The target is the endoribonuclease YbeY from an Omnitrophica bacterium, and the binder is a nanobody.

Target sequence, numbered sequentially from 1: MKIEITNRQKIKRVNLKQLRRYLTKTARLLSISGKKISLLLCDNKLITDLNQRYFKKARPTDVIAFNLSDCFDPDYLGEVVVSVEEAVKVSGQLDLPWQEELLLYCVHGVLHLLGYDDRSKIKRAAMEKKQLQIMRVIK
Starting nanobody, numbered the same way rather than by an antibody scheme: DVQLVESGGGLVQPGGSLRLSCAASESSSTPAIDAWYRQGPGEQRELVAVIALSGVTRYADSVKGRFTISRDNAKNMVYLLMSNLRPEDTAVYYCNRDGGEPWGQGTQVTVSS

Structure prediction before any mutation:
């Protein structure tokens, strides 16, 4: 999978090469190796502003996925926006490495681009099961 | 509902250049997914260029290498730099934010010898 990463945060030094490796493995498991995504790493200020703009919720969230399919490139799935700040916060509360929490947000965003959703209990359980399967294999 | 006002169109000779501007009426400097569309005489509106939240740009094949989309989030402005213009580029150009409505009035670009 071709992944264009834009880093717009200074909270943590993210190993972008490692993140690309994990997401390339994710793409192989999901049979989307020929697809393309954009990944935006940000802080809670930016993701709160985006959450307000697109979903009218003035609060931080962990990940937002934008399906940007268009006639220009049928292989482009869209853009995933993840908060490194939220990853650090949640991982600290759970006593887990922040790098693993950040990776989970990226995997969650990719699944959203593929049409998974978490609005119903059944769909949420399916998505969470798929996330767990992926995380076990790529790490 | 955001209002978008296009400007910078005009009459230009083939091979010429123009810079289109799009001013958003909203007070927010938060990035958006911005695009330029165009509609030629008797044609449907077509997508020309997109700039994603990250700043990644994508273009229609017909304008690749000649057009450049950009934006200034602090000024809430979106731009389309058009170079090496051709008669086929004659159209009303519209900017659009997040794929939403309403559309602005657009700005006319006419490329003629």
């Amino acid at each position: 999978m071709k992944i264009e990463i834009t880093n717009r945060q200074k909270i943590k030094r993210v190993n972008l090469k490692q993140l690309r490796r994990y997401l390339t493995k994710t793409a192989r498991l999901l049979s989307i190796s020929g697809k393309k995504i954009s990944l935006l790493l940000c802080d809670n200020k930016l993701i709160t502003d985006l959450n307000q703009r697109y979903f009218k919720k003035a609060r931080p969230t962990d990940v937002i996925a934008f399906n940007l399919s268009d006639c220009f490139d049928p292989d482009y799935l869209g853009e995933v926006v993840v908060s490194v700040e939220e990853a650090v916060k949640v991982s600290g509360q759970l006593d887990l490495p922040w790098q693993e929490e950040l990776l989970l947000y990226c995997v969650h965003g990719v699944l959203h681009l593929l049409g998974y959703d978490d609005r119903s209990k059944i769909k949420r359980a399916a998505m969470e099961k798929k996330q767990l399967q992926i995380m076990r294999v790529i790490k | 509902d955001v209002q978008l006002v296009e400007s910078g169109g005009g009459l230009v000779q083939p091979g010429g250049s123009l810079r289109l501007s799009c001013a958003a009426s909203e007070s927010s400097s938060t990035p958006a997914i911005d695009a330029w569309y165009r509609q030629g005489p008797g044609e449907q509106r077509e997508l020309v260029a997109v700039i994603a939240l990250s700043g990644v740009t994508r273009y229609a094949d017909s304008v690749k290498g000649r057009f450049t989309i950009s934006r200034d989030n602090a000024k809430n402005m979106v731009y389309l730099l058009m170079s090496n213009l051709r008669p086929e580029d004659t159209a009303v150009y519209y900017c659009n934010r997040d794929g939403g409505e309403p559309w602005g009035q657009g700005t006319q670009v006419t490329v003629s010898s």

Every structure and every binding effect described here is a computed prediction; none has been measured.

### G100A

The first variant carries G100A, in CDR3 of the binder, and is predicted to be neutral. The starting design therefore remains the template. G100 has no steady contact with the target, and neither does the alanine that replaces it. The only recorded difference lies elsewhere, where binder I33 loses its contact with target L68. A single added methyl group that meets nothing on the target would not be expected to change much.

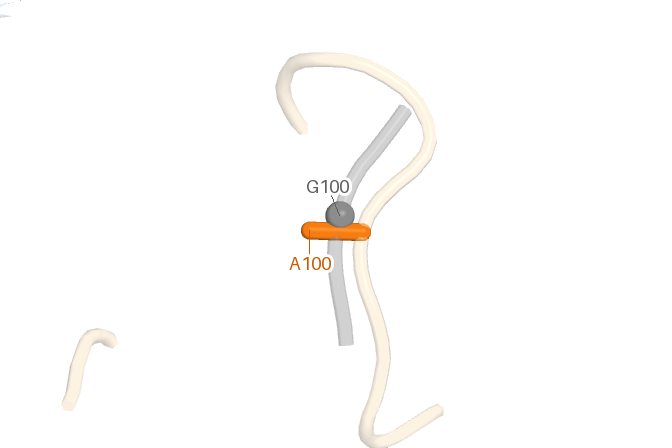
G100A in CDR3, with the old side chain in gray and the new one in orange; no target residue, which would be blue, is close enough to be drawn. Here and below, any dashes link polar atoms that lie close in one sampled model; the discussion ignores those that don't recur across predictions.

### E26H

This variant replaces an acidic CDR1 residue with histidine, E26H. By the model it is less likely to bind, and the template is unchanged. In the template, E26 forms a salt bridge with target R53. The variant gives no reliably placed interface, so no contact can be assigned to H26. Histidine has no negative charge to offer an arginine, and loss of that pairing probably contributes to the result.

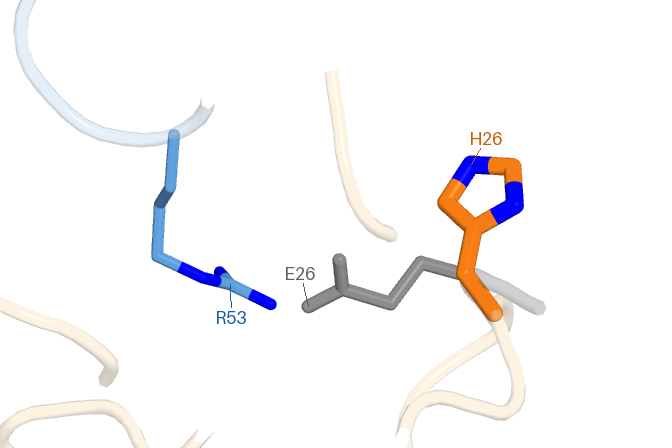
E26H laid onto the earlier design's pose, beside target R53.

### S54E/Y59N

Two CDR2 mutations are made together, S54E and Y59N. The variant ranks lower than the template, which is kept. S54 sits at a crowded point of the interface: it lies against target T6 and L40, hydrogen-bonds to E79, and makes backbone hydrogen bonds to R8 and E79. Y59 only grazes F72. The model does not place the variant with confidence, so the fate of these contacts is unknown. A glutamate at position 54 would bring negative charge close to the acidic E79, a likely source of repulsion, but the pair does not show how much Y59N contributes.

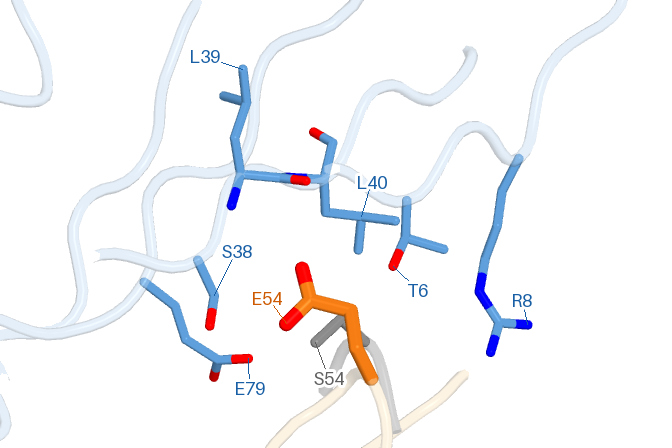
S54E in CDR2, near target T6, R8, L40 and E79.

### V56I/R97I

Here V56I in CDR2 is combined with R97I in CDR3. The combination is expected to hurt binding, and the template stays in place. V56 rests against target E4, while R97 lies near R53, a positive charge facing another positive charge. Removing R97 takes away that unfavorable pairing, yet the variant still lacks a dependable predicted pose. The contacts do not explain why, and the two mutations cannot be separated.

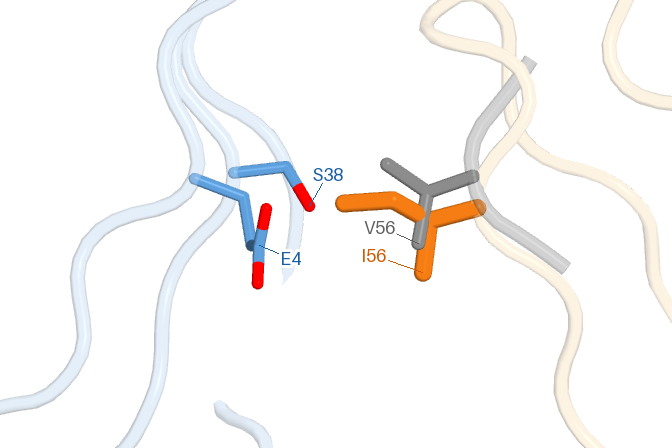
V56I in CDR2, near target E4 and S38.

### I33A/S54F

This variant joins I33A in CDR1 to S54F in CDR2. The model makes it less likely to bind, so the template does not change. I33 places its side chain against target F66 and L68, and its backbone hydrogen-bonds to Y54. S54 has the contacts already described with T6, R8, L40 and E79. Neither new residue can be assigned a contact, because the predicted arrangement is uncertain. The likely costs are a smaller nonpolar surface at position 33 and, at position 54, a bulky ring that cannot replace the serine's hydrogen bond. Their shares remain unknown.

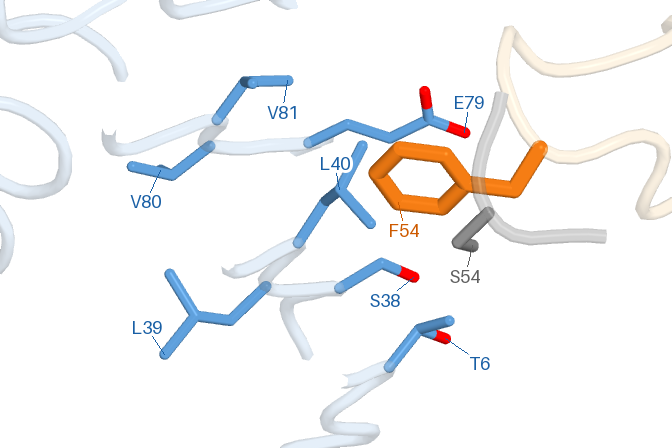
S54F in CDR2, near target T6, S38, L40 and E79.

### L53K

A single mutation, L53K, places a lysine in CDR2. It is predicted to be deleterious, and the template is retained. L53 lies against target L50, F66 and E79, and its backbone hydrogen-bonds to E79. With lysine there, the model finds no pose it can trust. Lysine could in principle pair with E79, but its charge is poorly suited to the nonpolar surroundings of L50 and F66, which is the probable reason for the loss.

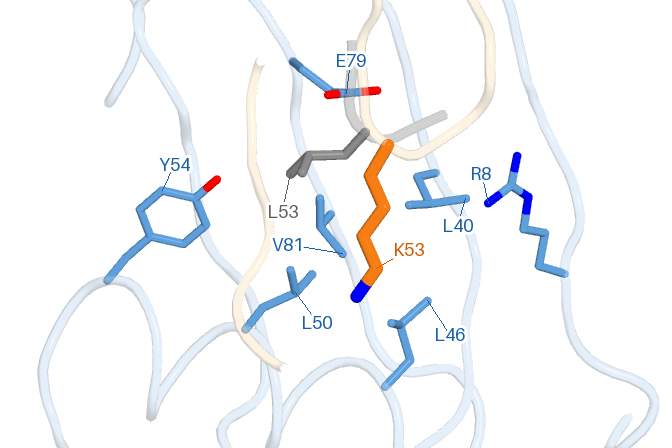
L53K laid onto the earlier design's pose, near target L40, L50, F66's neighbor Y54, and E79.

### R58V/D98L

Two charged residues become nonpolar in this variant: R58V in CDR2 and D98L in CDR3. The modelled interaction gets much stronger, and this design becomes the new template. R58 lies against target F72 and Y76, and V58 keeps both contacts without the charge. D98 forms a salt bridge with R53 and a hydrogen bond to Y54; L98 gives these up and makes only slight contact with L68. Elsewhere, T30 gains a hydrogen bond to D49, the P31 backbone gains one to R53, and A52 now meets E79, although V56 loses E4. Less charge beside the target's nonpolar surface may explain the improvement, but the contacts do not fully account for its size, and neither mutation can be credited alone.

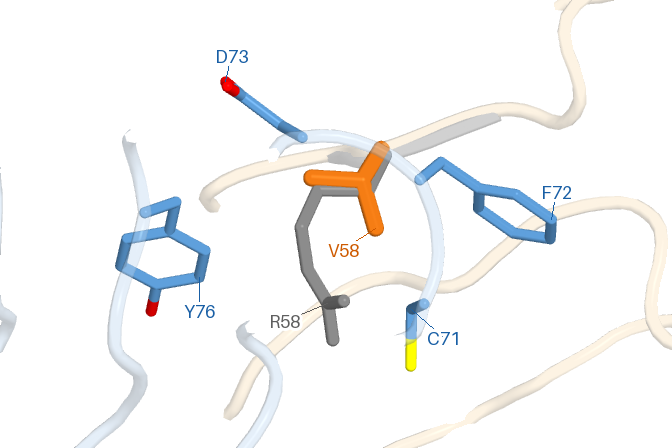
R58V, with the old binder laid onto the new pose, near target F72, D73 and Y76.

### V58S

The valine just introduced is now exchanged for serine, V58S. This variant ranks level with the template, so V58 is carried forward. V58 touches target F72 and Y76, whereas S58 keeps F72 and loses Y76. Serine is smaller and more polar, yet the lost contact has no visible price in the prediction. Position 58 seems to tolerate either small side chain.

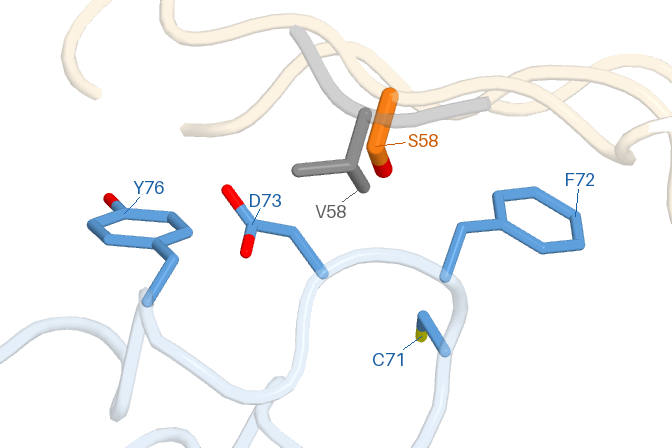
V58S in CDR2, near target F72, D73 and Y76.

### L53G/R97P

L53G in CDR2 and R97P in CDR3 are tried together. The result is expected to hurt binding, and the template is kept. In the template, L53 touches target L40, L50, F66 and E79; G53 retains only the backbone hydrogen bond to E79. P97 still rests against R53 and adds Y54, while removing the like charge that R97 holds near R53. T30 and V56 also gain contacts, but the P31 backbone loses its hydrogen bond to R53. The loss of a whole nonpolar side chain at position 53 is a plausible main cost, though R97P may contribute.

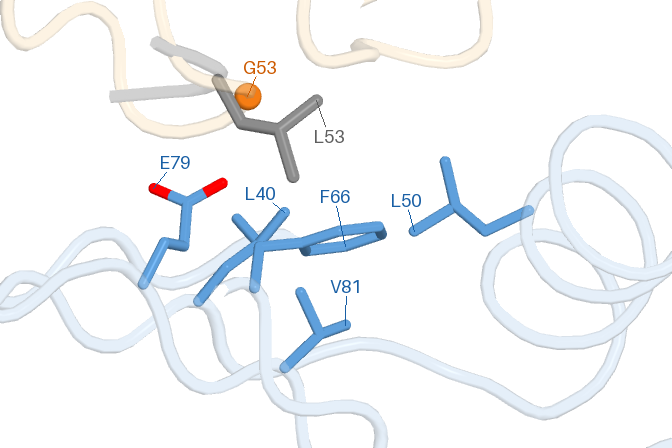
L53G in CDR2, near target L40, L50, F66 and E79.

### E26D/G100A

This variant pairs E26D in CDR1 with G100A in CDR3. It ranks higher, and it becomes the new template. D26 preserves the salt bridge with target R53, one methylene shorter than glutamate but with the same charge. G100 makes only slight contact with R53 and K56, whereas A100 lies firmly against R53 and Y54. T30 also gains contact with L50. The added alanine contact may help, but G100A was neutral alone in the starting design, and E26D has not been tested alone, so the gain belongs to the pair.

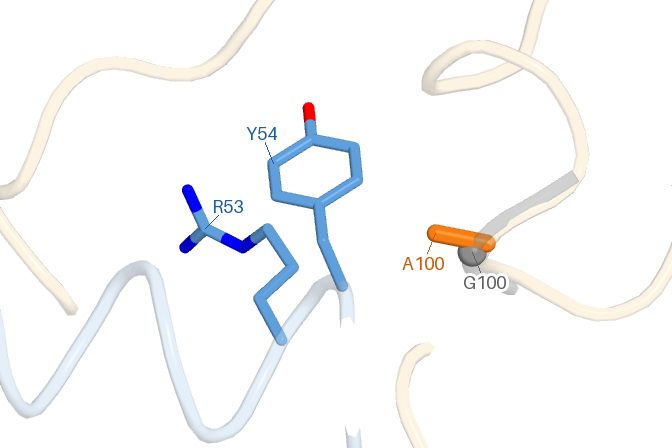
G100A in CDR3, near target R53 and Y54.

### Y59M

In CDR2, Y59M replaces an aromatic side chain with a flexible nonpolar one. The mutation is predicted to be neutral, and the template keeps its tyrosine. Both Y59 and M59 make only slight contact with target F72. With so little interaction at stake, a change of side chain probably has little to act on.

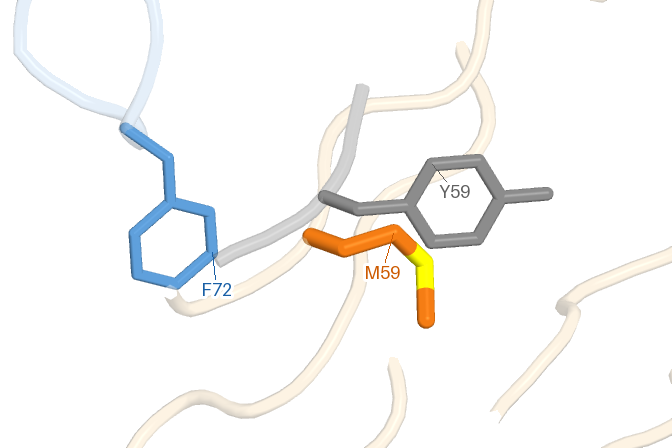
Y59M in CDR2, near target F72.

### Y59A

The same position is cut back further in Y59A. By the model, this variant is about as likely to bind as the template, which again stays as it is. A59 still only brushes target F72, as the tyrosine does. Removing most of the side chain without a predicted penalty suggests that the ring of Y59 adds little to the interface.

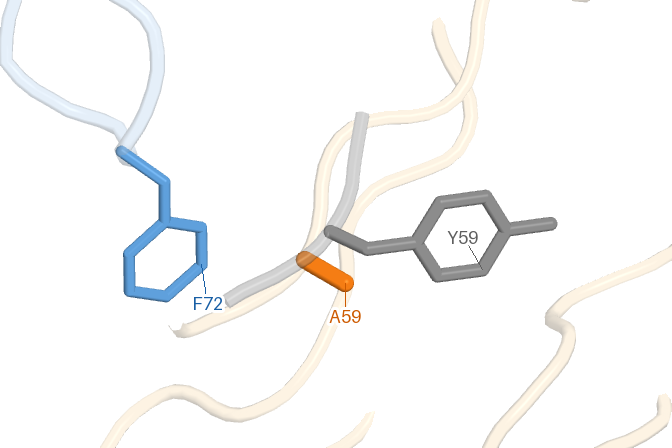
Y59A in CDR2, near target F72.

### D26E/T30I

Two CDR1 mutations are combined: D26E, which restores the original glutamate, and T30I. The modelled interaction gets weaker, and the template is retained. E26 keeps the salt bridge with target R53. T30 hydrogen-bonds to D49 and touches D49 and L50; I30 loses that hydrogen bond and the L50 contact, though it rests against R53 and keeps the backbone hydrogen bond there. Isoleucine cannot make a side-chain hydrogen bond to D49, which may explain part of the loss, but the return to glutamate may matter too.

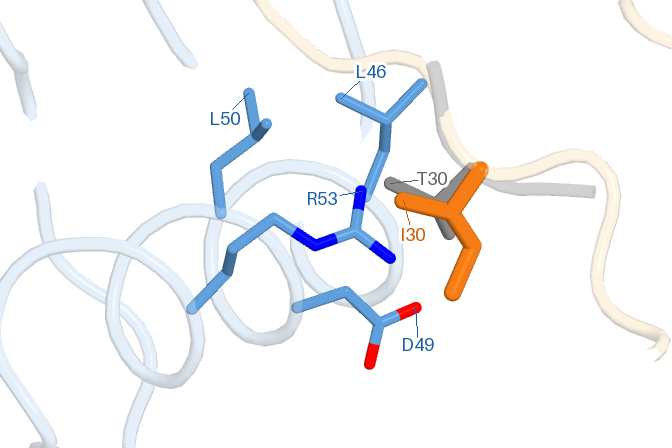
T30I in CDR1, near target D49, L50 and R53.

### V50I

V50I enlarges a nonpolar residue in CDR2 by one methylene group. The variant ranks about the same, and V50 remains in the template. The valine only grazes target C71, while I50 sits properly against both C71 and F72. The extra nonpolar contact brings no predicted gain, and the contacts alone do not say why.

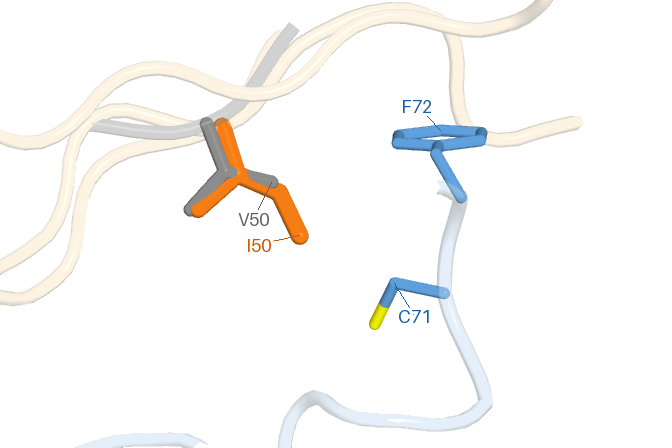
V50I in CDR2, near target C71 and F72.

### Y59D

Position 59 now receives a negative charge, Y59D. This mutation, too, is predicted to be neutral, leaving the template unchanged. D59 makes the same slight contact with target F72 as Y59. Even a charged side chain appears to be tolerated here, probably because the position lies at the margin of the interface.

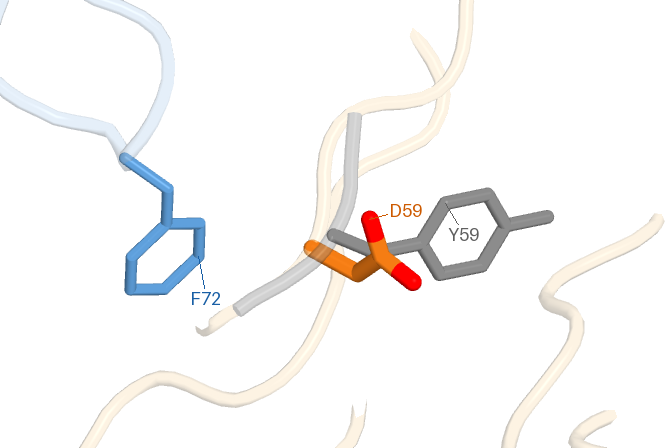
Y59D in CDR2, near target F72.

### V50G/V58P

V50G and V58P alter two CDR2 positions at once. The variant is much less likely to bind, by the model, and the template is kept. G50 makes only slight contact with target F72, in place of the valine's equally slight contact with C71. P58 lies against F72 and Y76, one residue more than V58 touches in this template. The damage appears elsewhere: T30 loses L50, A52 loses E79 and R97 loses R53. Glycine loosens a backbone and proline restricts it, so a disturbed CDR2 is a reasonable inference, but the two effects are not separated.

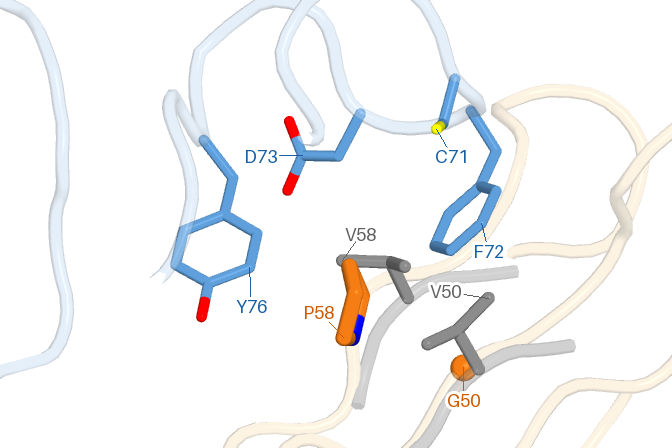
V58P and V50G in CDR2, near target C71, F72, D73 and Y76.

### A52L

A52L places a larger nonpolar side chain in CDR2. It is predicted to be beneficial, and the variant replaces the template. A52 touches only target E79; L52 keeps that contact and adds L68 and Y76. V50 gains F72, and P31 gains D49 and L50, while T30 gives up its contacts with those two residues, including the hydrogen bond to D49. Because this mutation is made alone, the gain can be assigned to it, most likely through the larger nonpolar surface it offers.

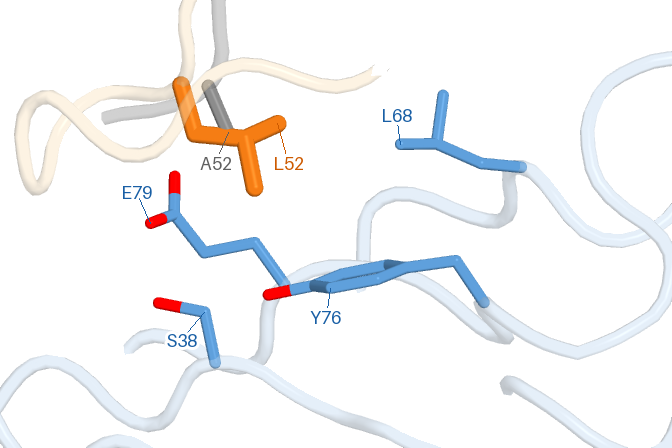
A52L in CDR2, near target L68, Y76 and E79.

### The final design

The A52L variant is the best design overall, and is predicted to bind far better than the starting nanobody. It combines E26D, A52L, R58V, D98L and G100A.

Final nanobody: DVQLVESGGGLVQPGGSLRLSCAASDSSSTPAIDAWYRQGPGEQRELVAVILLSGVTVYADSVKGRFTISRDNAKNMVYLLMSNLRPEDTAVYYCNRLGAEPWGQGTQVTVSS

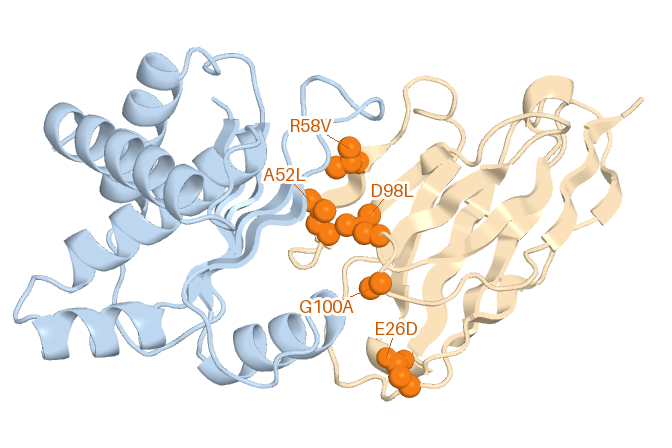
The whole final complex, with the target in pale blue, the binder in pale orange and the side chains that differ from the start as orange spheres.

### What this target wants from a binder

The predictions favor a nonpolar CDR2 set against target L40, L50, L68, F72 and Y76. Position 52 gains from leucine, the clearest single improvement. Position 53 needs its leucine: lysine alone is harmful, and glycine fails in company with R97P. Position 58 accepts valine or serine, while proline there is suspect, having been tried only with V50G. Position 50 takes valine or isoleucine equally well.

Near R53, an acidic residue at position 26 is favored, since histidine ranks lower; aspartate may suit it better than glutamate, but no variant isolates that choice. S54 is best left small and polar beside E79, although both replacements, glutamate and phenylalanine, came with a second mutation. T30 and I33 also look worth keeping, with the same reservation.

In CDR3, leucine at position 98 and alanine at position 100 belong to the best design, but each owes its gain to a pair. R97 is predicted to stay useful despite its like charge near R53, as both paired replacements rank lower. Position 59 is tolerant and offers little to improve. What to avoid, above all, is charge pressed into the nonpolar patch and changes likely to disturb the CDR2 backbone.